# Shaping a minibinder against an invasion associated locus B family protein

The target is an invasion associated locus B family protein from Sphingomonadales, possibly a single domain of it. The site spans strands, helices and nearby loops, mixing nonpolar side chains with acidic ones.

Target sequence: MISFLFALAFGAQTAPASAPAAAPAAPAPGVWTFRESTDPAQPKSSTATVRAADGSRLLLRCDTVNVPIVSVQFMPKPAVAAGDSRIVTLTLDEGLADMTSWLFPGKGAYNGETAEVFLIVEEIAKAKKVRIGFPEGETMVEREFAGPGGDAMFRKVYATCGMPYAMPSVTPAPKKQ

Starting binder, 69 residues with three helices: HPIRTKEEAEFLMEKFQIAIDKSNKAAKTKEFKKMKKKNPLTQRIQEKFLNKLLRLMDYLQKFYKENYL

Modelled complex:
Amino acid sequence: MISFLFALAFGAQTAPASAPAAAPAAPAPGVWTFRESTDPAQPKSSTATVRAADGSRLLLRCDTVNVPIVSVQFMPKPAVAAGDSRIVTLTLDEGLADMTSWLFPGKGAYNGETAEVFLIVEEIAKAKKVRIGFPEGETMVEREFAGPGGDAMFRKVYATCGMPYAMPSVTPAPKKQ
Amino acid sequence: HPIRTKEEAEFLMEKFQIAIDKSNKAAKTKEFKKMKKKNPLTQRIQEKFLNKLLRLMDYLQKFYKENYL
């Protein structure tokens, strides 16, 4: 009774319809994704995010709840409890690190300082590899992320906040008469 | 989003001054001194970032003078 396999192969499989739009798969580690808020009843927001293999995240976020704020956030796995500010070390490719003091509001590290964020973001945009870390007791929490391959998503995040991104050296300002 | 107005330039200069002041103040803290003991490059790293802030502030001030004064 083996002939049943022959009858099953032909009818159902000749032209499968386009699959229904599946929910988008979660992005692979190292792939940057851009998302923006969709609820018009809520303040605008947007993010550019990358994940490490363990689910840790590095992200740039615009929030417009009060004044517009662009922030860089590092969300390690496991999450880090709320606490005092700490110096966060950011190493781009094989360069010397940057050291800046970030807030720890819970889950991870947050930097909303406009000038620091601008410099950090500009460096991340050029980097192929971003290593970021901070002290936790007597150890270090440290993760490595792929760079975004340019600044296109970061420009979109800044646009959500209506904040200047490029420095004067990129585009001239209108001249005064 | 390029700098398009006098007000945007003034905004950025204010933010860069805040960050410069924060960097100078941080270099005087006990946390920074503790880090210097652990990593002999700590001061060079902090000075590198401060120098980036200062160079961009200098550029912003020259840009402002040339375009709005």

All structures and binding outcomes here are computational estimates, and none has been measured.

## Mutant 1

Problem: What does F16W do in the binder's first helix?

Solution: F16W is expected to give a much weaker binder. Phe16 rests against target Ala115. With the larger tryptophan there is no reliable model of the complex, so contacts cannot explain the loss.

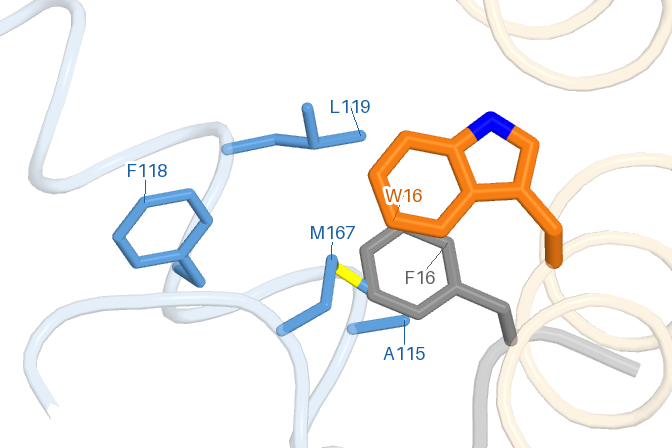
F16W, with the old side chain in gray, the new in orange, and target Ala115, Phe118, Leu119 and Met167 in blue. Each close-up shows one of several predicted models, with close polar atoms joined by dashes; the text follows the consensus of the predictions, so the two can differ.

## Mutant 2

Problem: How do H1M and K52N fare together?

Solution: A much weaker binder is predicted. Binder His1 makes a backbone hydrogen bond to target Tyr165, and binder Lys52 forms salt bridges with target Asp98 and Glu123. Neutral asparagine cannot keep those bridges, a plausible cause, though the changes come together and the mutant's placement is uncertain.

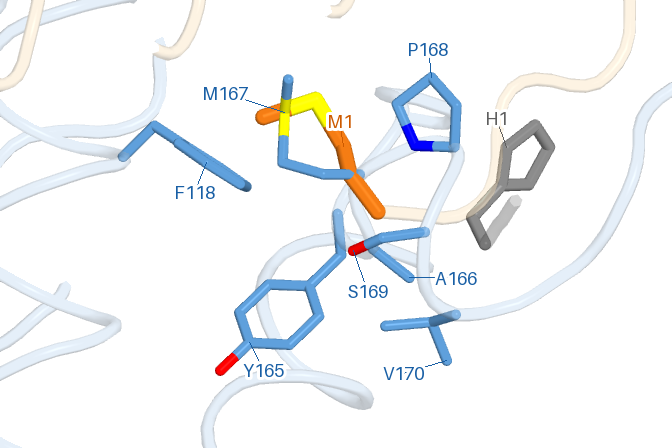
H1M, overlaid on the earlier pose, near target Tyr165, Met167 and Pro168.

## Mutant 3

Problem: What follows from F16L, R44V and L69R?

Solution: This mutant is expected to bind far more weakly. Beforehand, binder Phe16 meets target Ala115, binder Arg44 meets target Leu96, and the terminal Leu69 has no lasting partner. No dependable pose emerges to show which change matters.

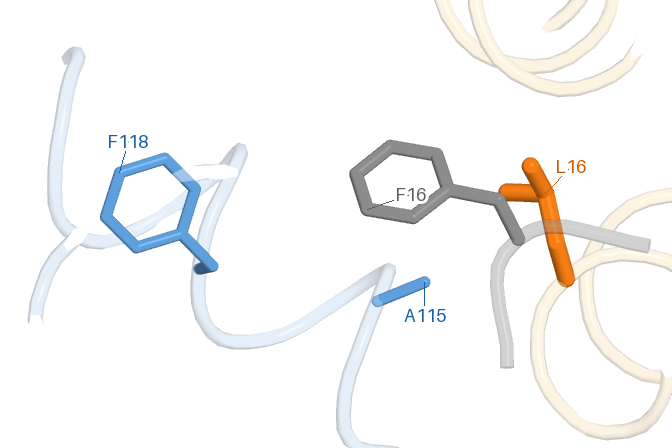
F16L beside target Ala115 and Phe118.

## Mutant 4

Problem: What happens with K15R, K52T and Y59K?

Solution: The prediction is a much weaker binder, with no trustworthy pose. In the running best, Lys15 touches target Thr114, and Tyr59 covers target Pro168 and Ser169. Removing the charge of binder Lys52 is again a suspect, but is not tested alone.

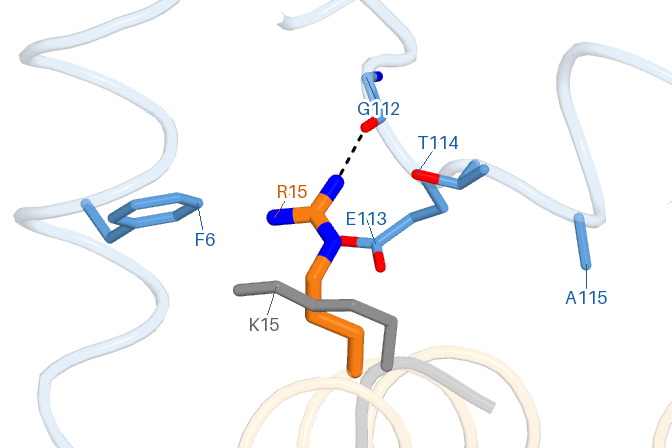
K15R near target Glu113, Thr114 and Ala115.

## Mutant 5

Problem: What does I45Y do in the binder's third helix?

Solution: I45Y is expected to make a much stronger binder and becomes the running best. Isoleucine lies against target Ala97, Asp98 and Met99, whereas tyrosine spans Leu96, Ala97 and Met99. Its broad ring may cover this junction of loop and strand better. Elsewhere, binder Lys34 gains a salt bridge to target Glu138, and binder Phe49 reaches target Ile120, while binder His1 loses its hydrogen bond.

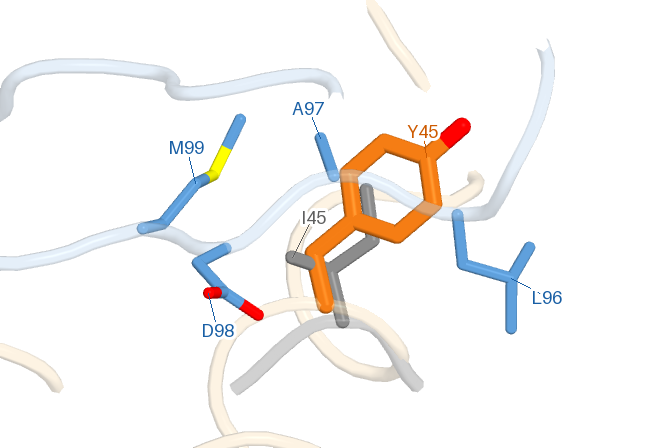
I45Y with target Leu96, Ala97, Asp98 and Met99.

## Mutant 6

Problem: How do I3V, F16Y and F63T compare with the running best?

Solution: Predicted binding is far weaker. Binder Val3 still meets target Pro168, but binder position 63 loses its faint touch on target Val170. Binder Tyr16 keeps target Ala115 and loses Met167, which phenylalanine reaches in the running best. The salt bridge from binder Lys34 also goes, so the cost may be spread out.

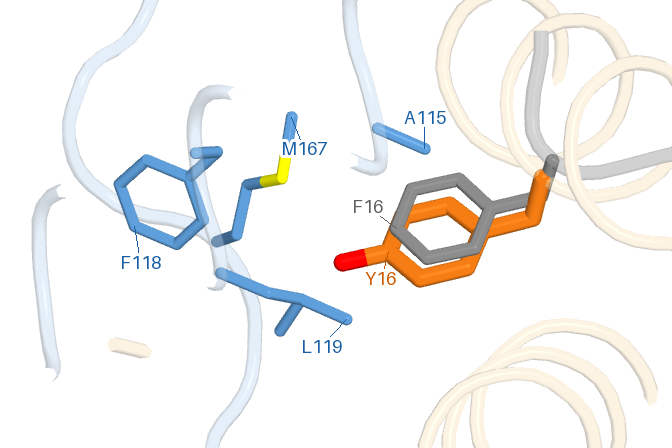
F16Y near target Ala115, Phe118, Leu119 and Met167.

## Mutant 7

Problem: What does the charge reversal E31K do in the binder's second helix?

Solution: E31K is expected to be a much weaker binder. Glu31 lies against target Arg86 and Ile87 and hydrogen bonds to the Ile87 backbone. The mutant cannot be placed reliably, but lysine probably forfeits that bond and brings like charge near the arginine.

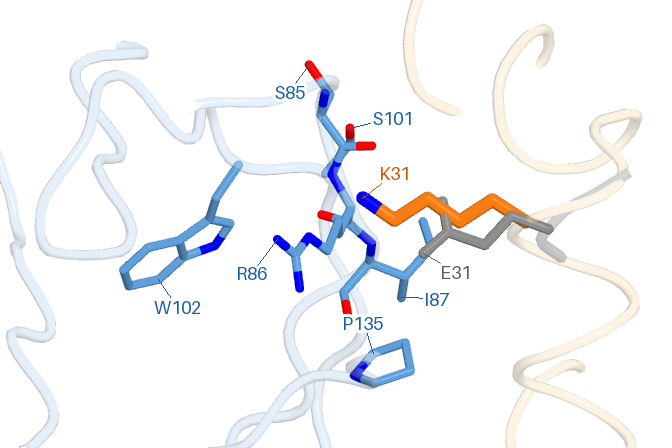
E31K, overlaid on the earlier pose, near target Ser85, Arg86 and Ile87.

## Mutant 8

Problem: What is the effect of K48Y?

Solution: A weaker binder is expected. Tyrosine preserves the lysine's contact with target Leu96 but loses its salt bridge to Asp98, suggesting that positive charge matters here.

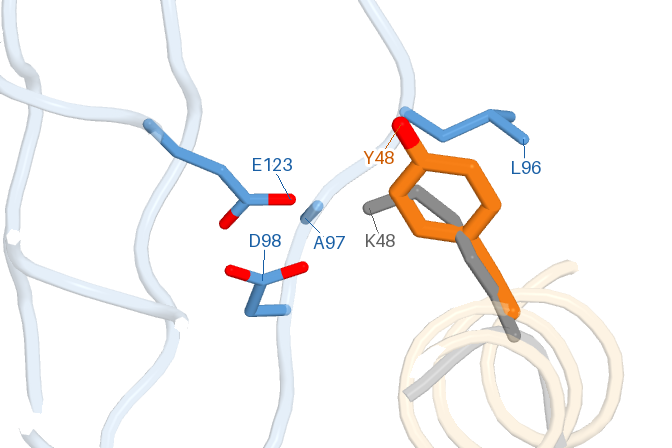
K48Y beside target Leu96, Asp98 and Glu123.

## Mutant 9

Problem: How do R4L and F16T fare together?

Solution: The pair yields a predicted stronger binder and joins I45Y in the running best. Binder Arg4 has no stable partner, while leucine settles on nonpolar target Pro164 and Met167. Binder Thr16 only grazes target Ala115, but binder Glu8 and Leu12 gain contact with target Pro164. Better coverage of that loop may explain the gain, though neither change is isolated.

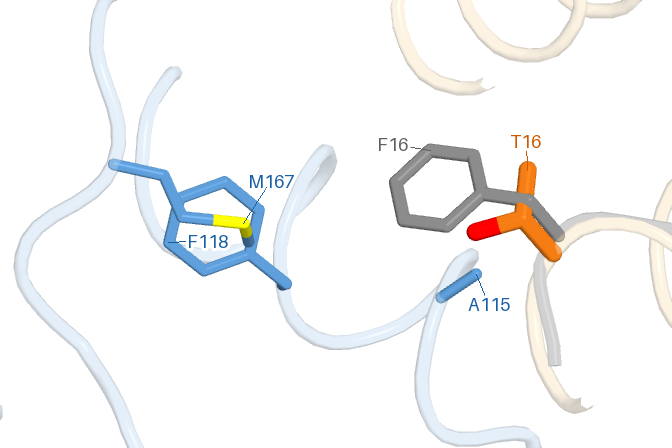
F16T near target Ala115, Phe118 and Met167.

## Mutant 10

Problem: What comes of K15Y and K22Q?

Solution: This is expected to be a much weaker binder, and its pose is unresolved. Binder Lys15 touches target Thr114, while binder Lys22 hydrogen bonds to the backbone of target Ser101 and pairs with Glu116. Glutamine lacks the charge for that salt bridge, which may contribute.

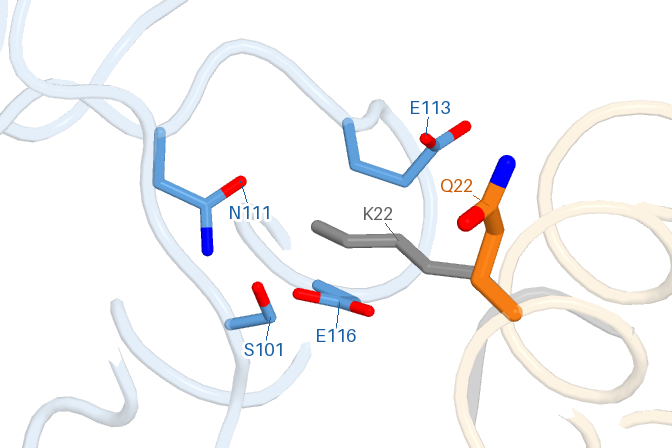
K22Q, overlaid on the earlier pose, near target Ser101, Glu113 and Glu116.

## Mutant 11

Problem: What do I3L and E8Y do?

Solution: Predicted binding is about the same, and neither change is kept. Binder position 3 gives up only glancing contacts, and Tyr8 rests on target Pro164 as glutamate does.

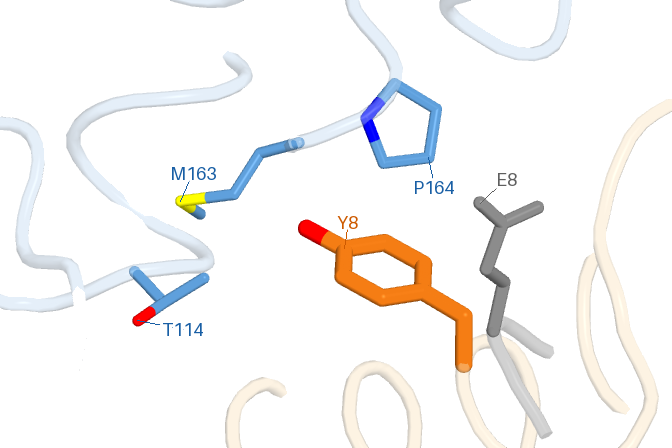
E8Y near target Thr114, Met163 and Pro164.

## Mutant 12

Problem: How does the binder respond to E8D and Y45R?

Solution: It is expected to become much weaker. The shorter Asp8 no longer holds target Pro164, and Arg45 keeps target Leu96 and Ala97 but loses Met99. Either loss of nonpolar contact could matter.

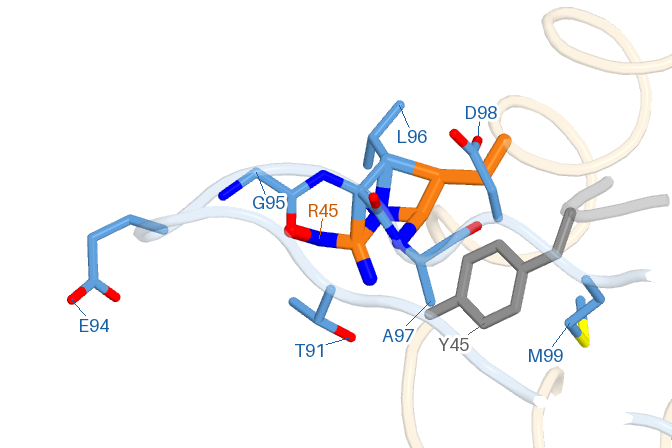
Y45R with target Leu96, Ala97, Asp98 and Met99.

## Mutant 13

Problem: What follows from L12M, A26M and Y59A?

Solution: A stronger binder is expected, and all three changes enter the running best. Binder Ala26 scarcely reaches the target, whereas methionine lies across target Ile87, Met99, Thr100 and Ser101, plausibly filling a gap over the strands. Binder Met12 adds target Thr114 to Pro164 and Met167, and binder Ala59 keeps target Pro168 and adds Ser169. The credit cannot be divided among them.

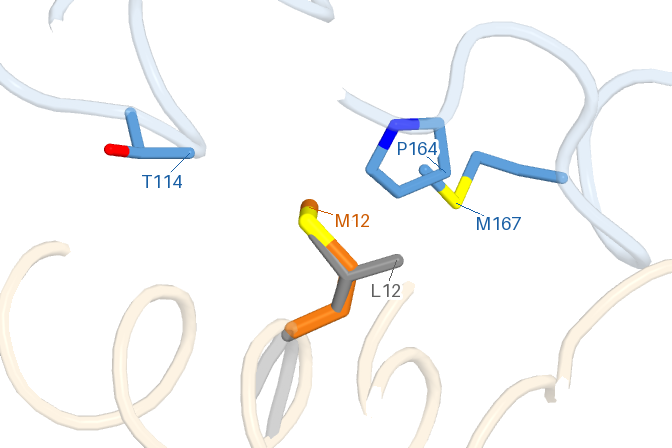
L12M with target Thr114, Pro164 and Met167.

## Mutant 14

Problem: What happens with E8V and Y45Q?

Solution: The mutant is expected to bind about equally well, so the running best stands. Binder Val8 retains target Pro164, and binder Gln45 meets the same three target residues as tyrosine. Spanning them may matter more than having a ring.

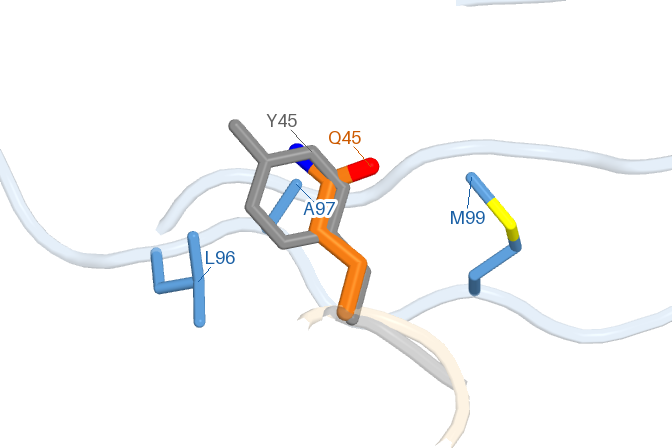
Y45Q with target Leu96, Ala97 and Met99.

## Mutant 15

Problem: How do M26I, K48R and F49K fare?

Solution: Together they give a much weaker predicted binder. Binder Ile26 loses target Ile87 and Ser101. Binder Lys49 pairs with target Asp98 but gives up the phenylalanine's contacts with Glu116 and Ile120. Binder Arg48 switches from target Asp98 to Glu123, close to the like charge of Lys126. Lost packing and rearranged charges may both hurt.

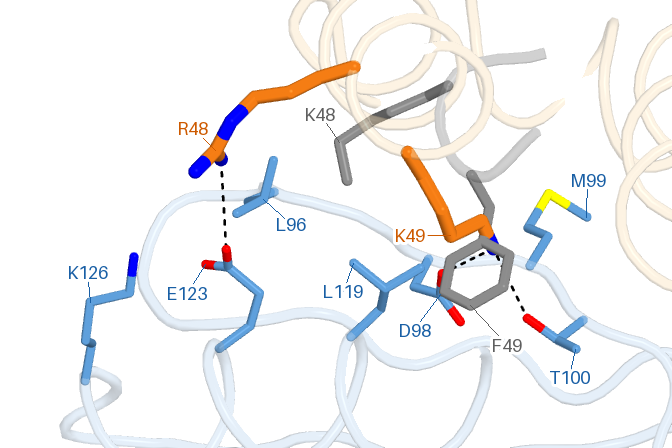
F49K and K48R near target Asp98, Thr100, Leu119, Glu123 and Lys126.

## Mutant 16

Problem: What about M26F, K48R and A59K?

Solution: A comparable binder is expected, and the changes are not carried forward. Binder Phe26 covers the same four residues as methionine. Binder Arg48 keeps the salt bridge to target Asp98 and adds a hydrogen bond to the Leu96 backbone, while binder Lys59 only brushes the target.

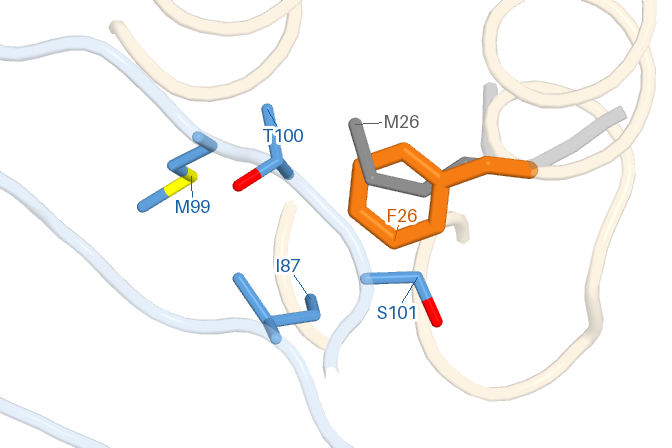
M26F with target Ile87, Met99, Thr100 and Ser101.

## Mutant 17

Problem: What is the effect of K48R with L60A?

Solution: Expected binding is essentially unchanged, and the running best stays. Binder Arg48 again pairs with target Asp98, and binder Ala60 still touches target Pro168 despite its smaller size.

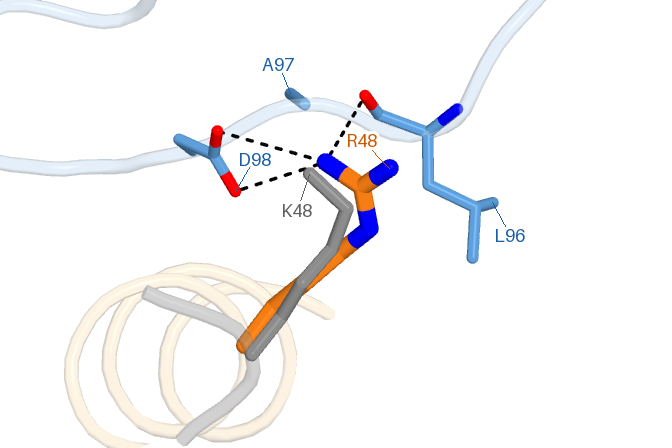
K48R beside target Leu96, Ala97 and Asp98.

## What the target wants

The best design carries R4L, L12M, F16T, A26M, I45Y and Y59A. It is expected to be a much stronger binder than the start, and its interface is modelled with confidence.

Final sequence: HPILTKEEAEFMMEKTQIAIDKSNKMAKTKEFKKMKKKNPLTQRYQEKFLNKLLRLMDALQKFYKENYL

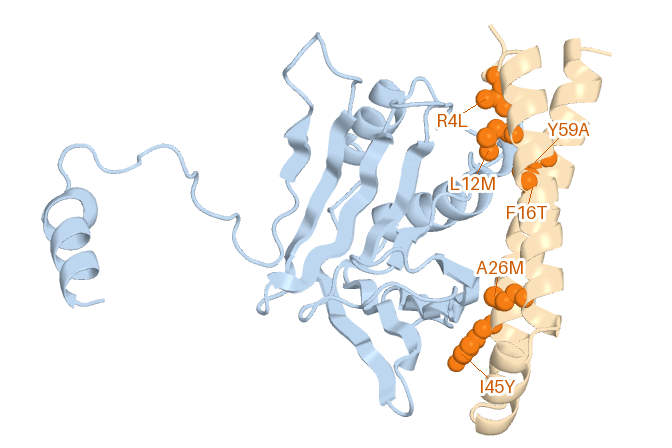
The final complex, with the target pale blue, the binder pale orange and the changed side chains as orange spheres.

The predictions favor broad coverage of the target's strands. Binder position 45 suits a side chain spanning target Leu96, Ala97 and Met99, with tyrosine the best supported and glutamine apparently tolerated. Binder position 26 suits methionine or phenylalanine, and position 49 phenylalanine. Nonpolar side chains at binder positions 4 and 12 suit target Pro164 and Met167, although these preferences, apart from Tyr45, rest on combined changes.

Around that packing, the predictions favor positive charge at binder positions 22, 48 and 52, facing target Glu116 and Asp98, and glutamate at binder position 31, by the backbone of target Ile87. They disfavor tryptophan at binder position 16, lysine at 31 and tyrosine at 48. Less directly, they warn against neutralizing binder Lys22 or Lys52, shortening Glu8 to aspartate, or putting positive charge at 45 or 49.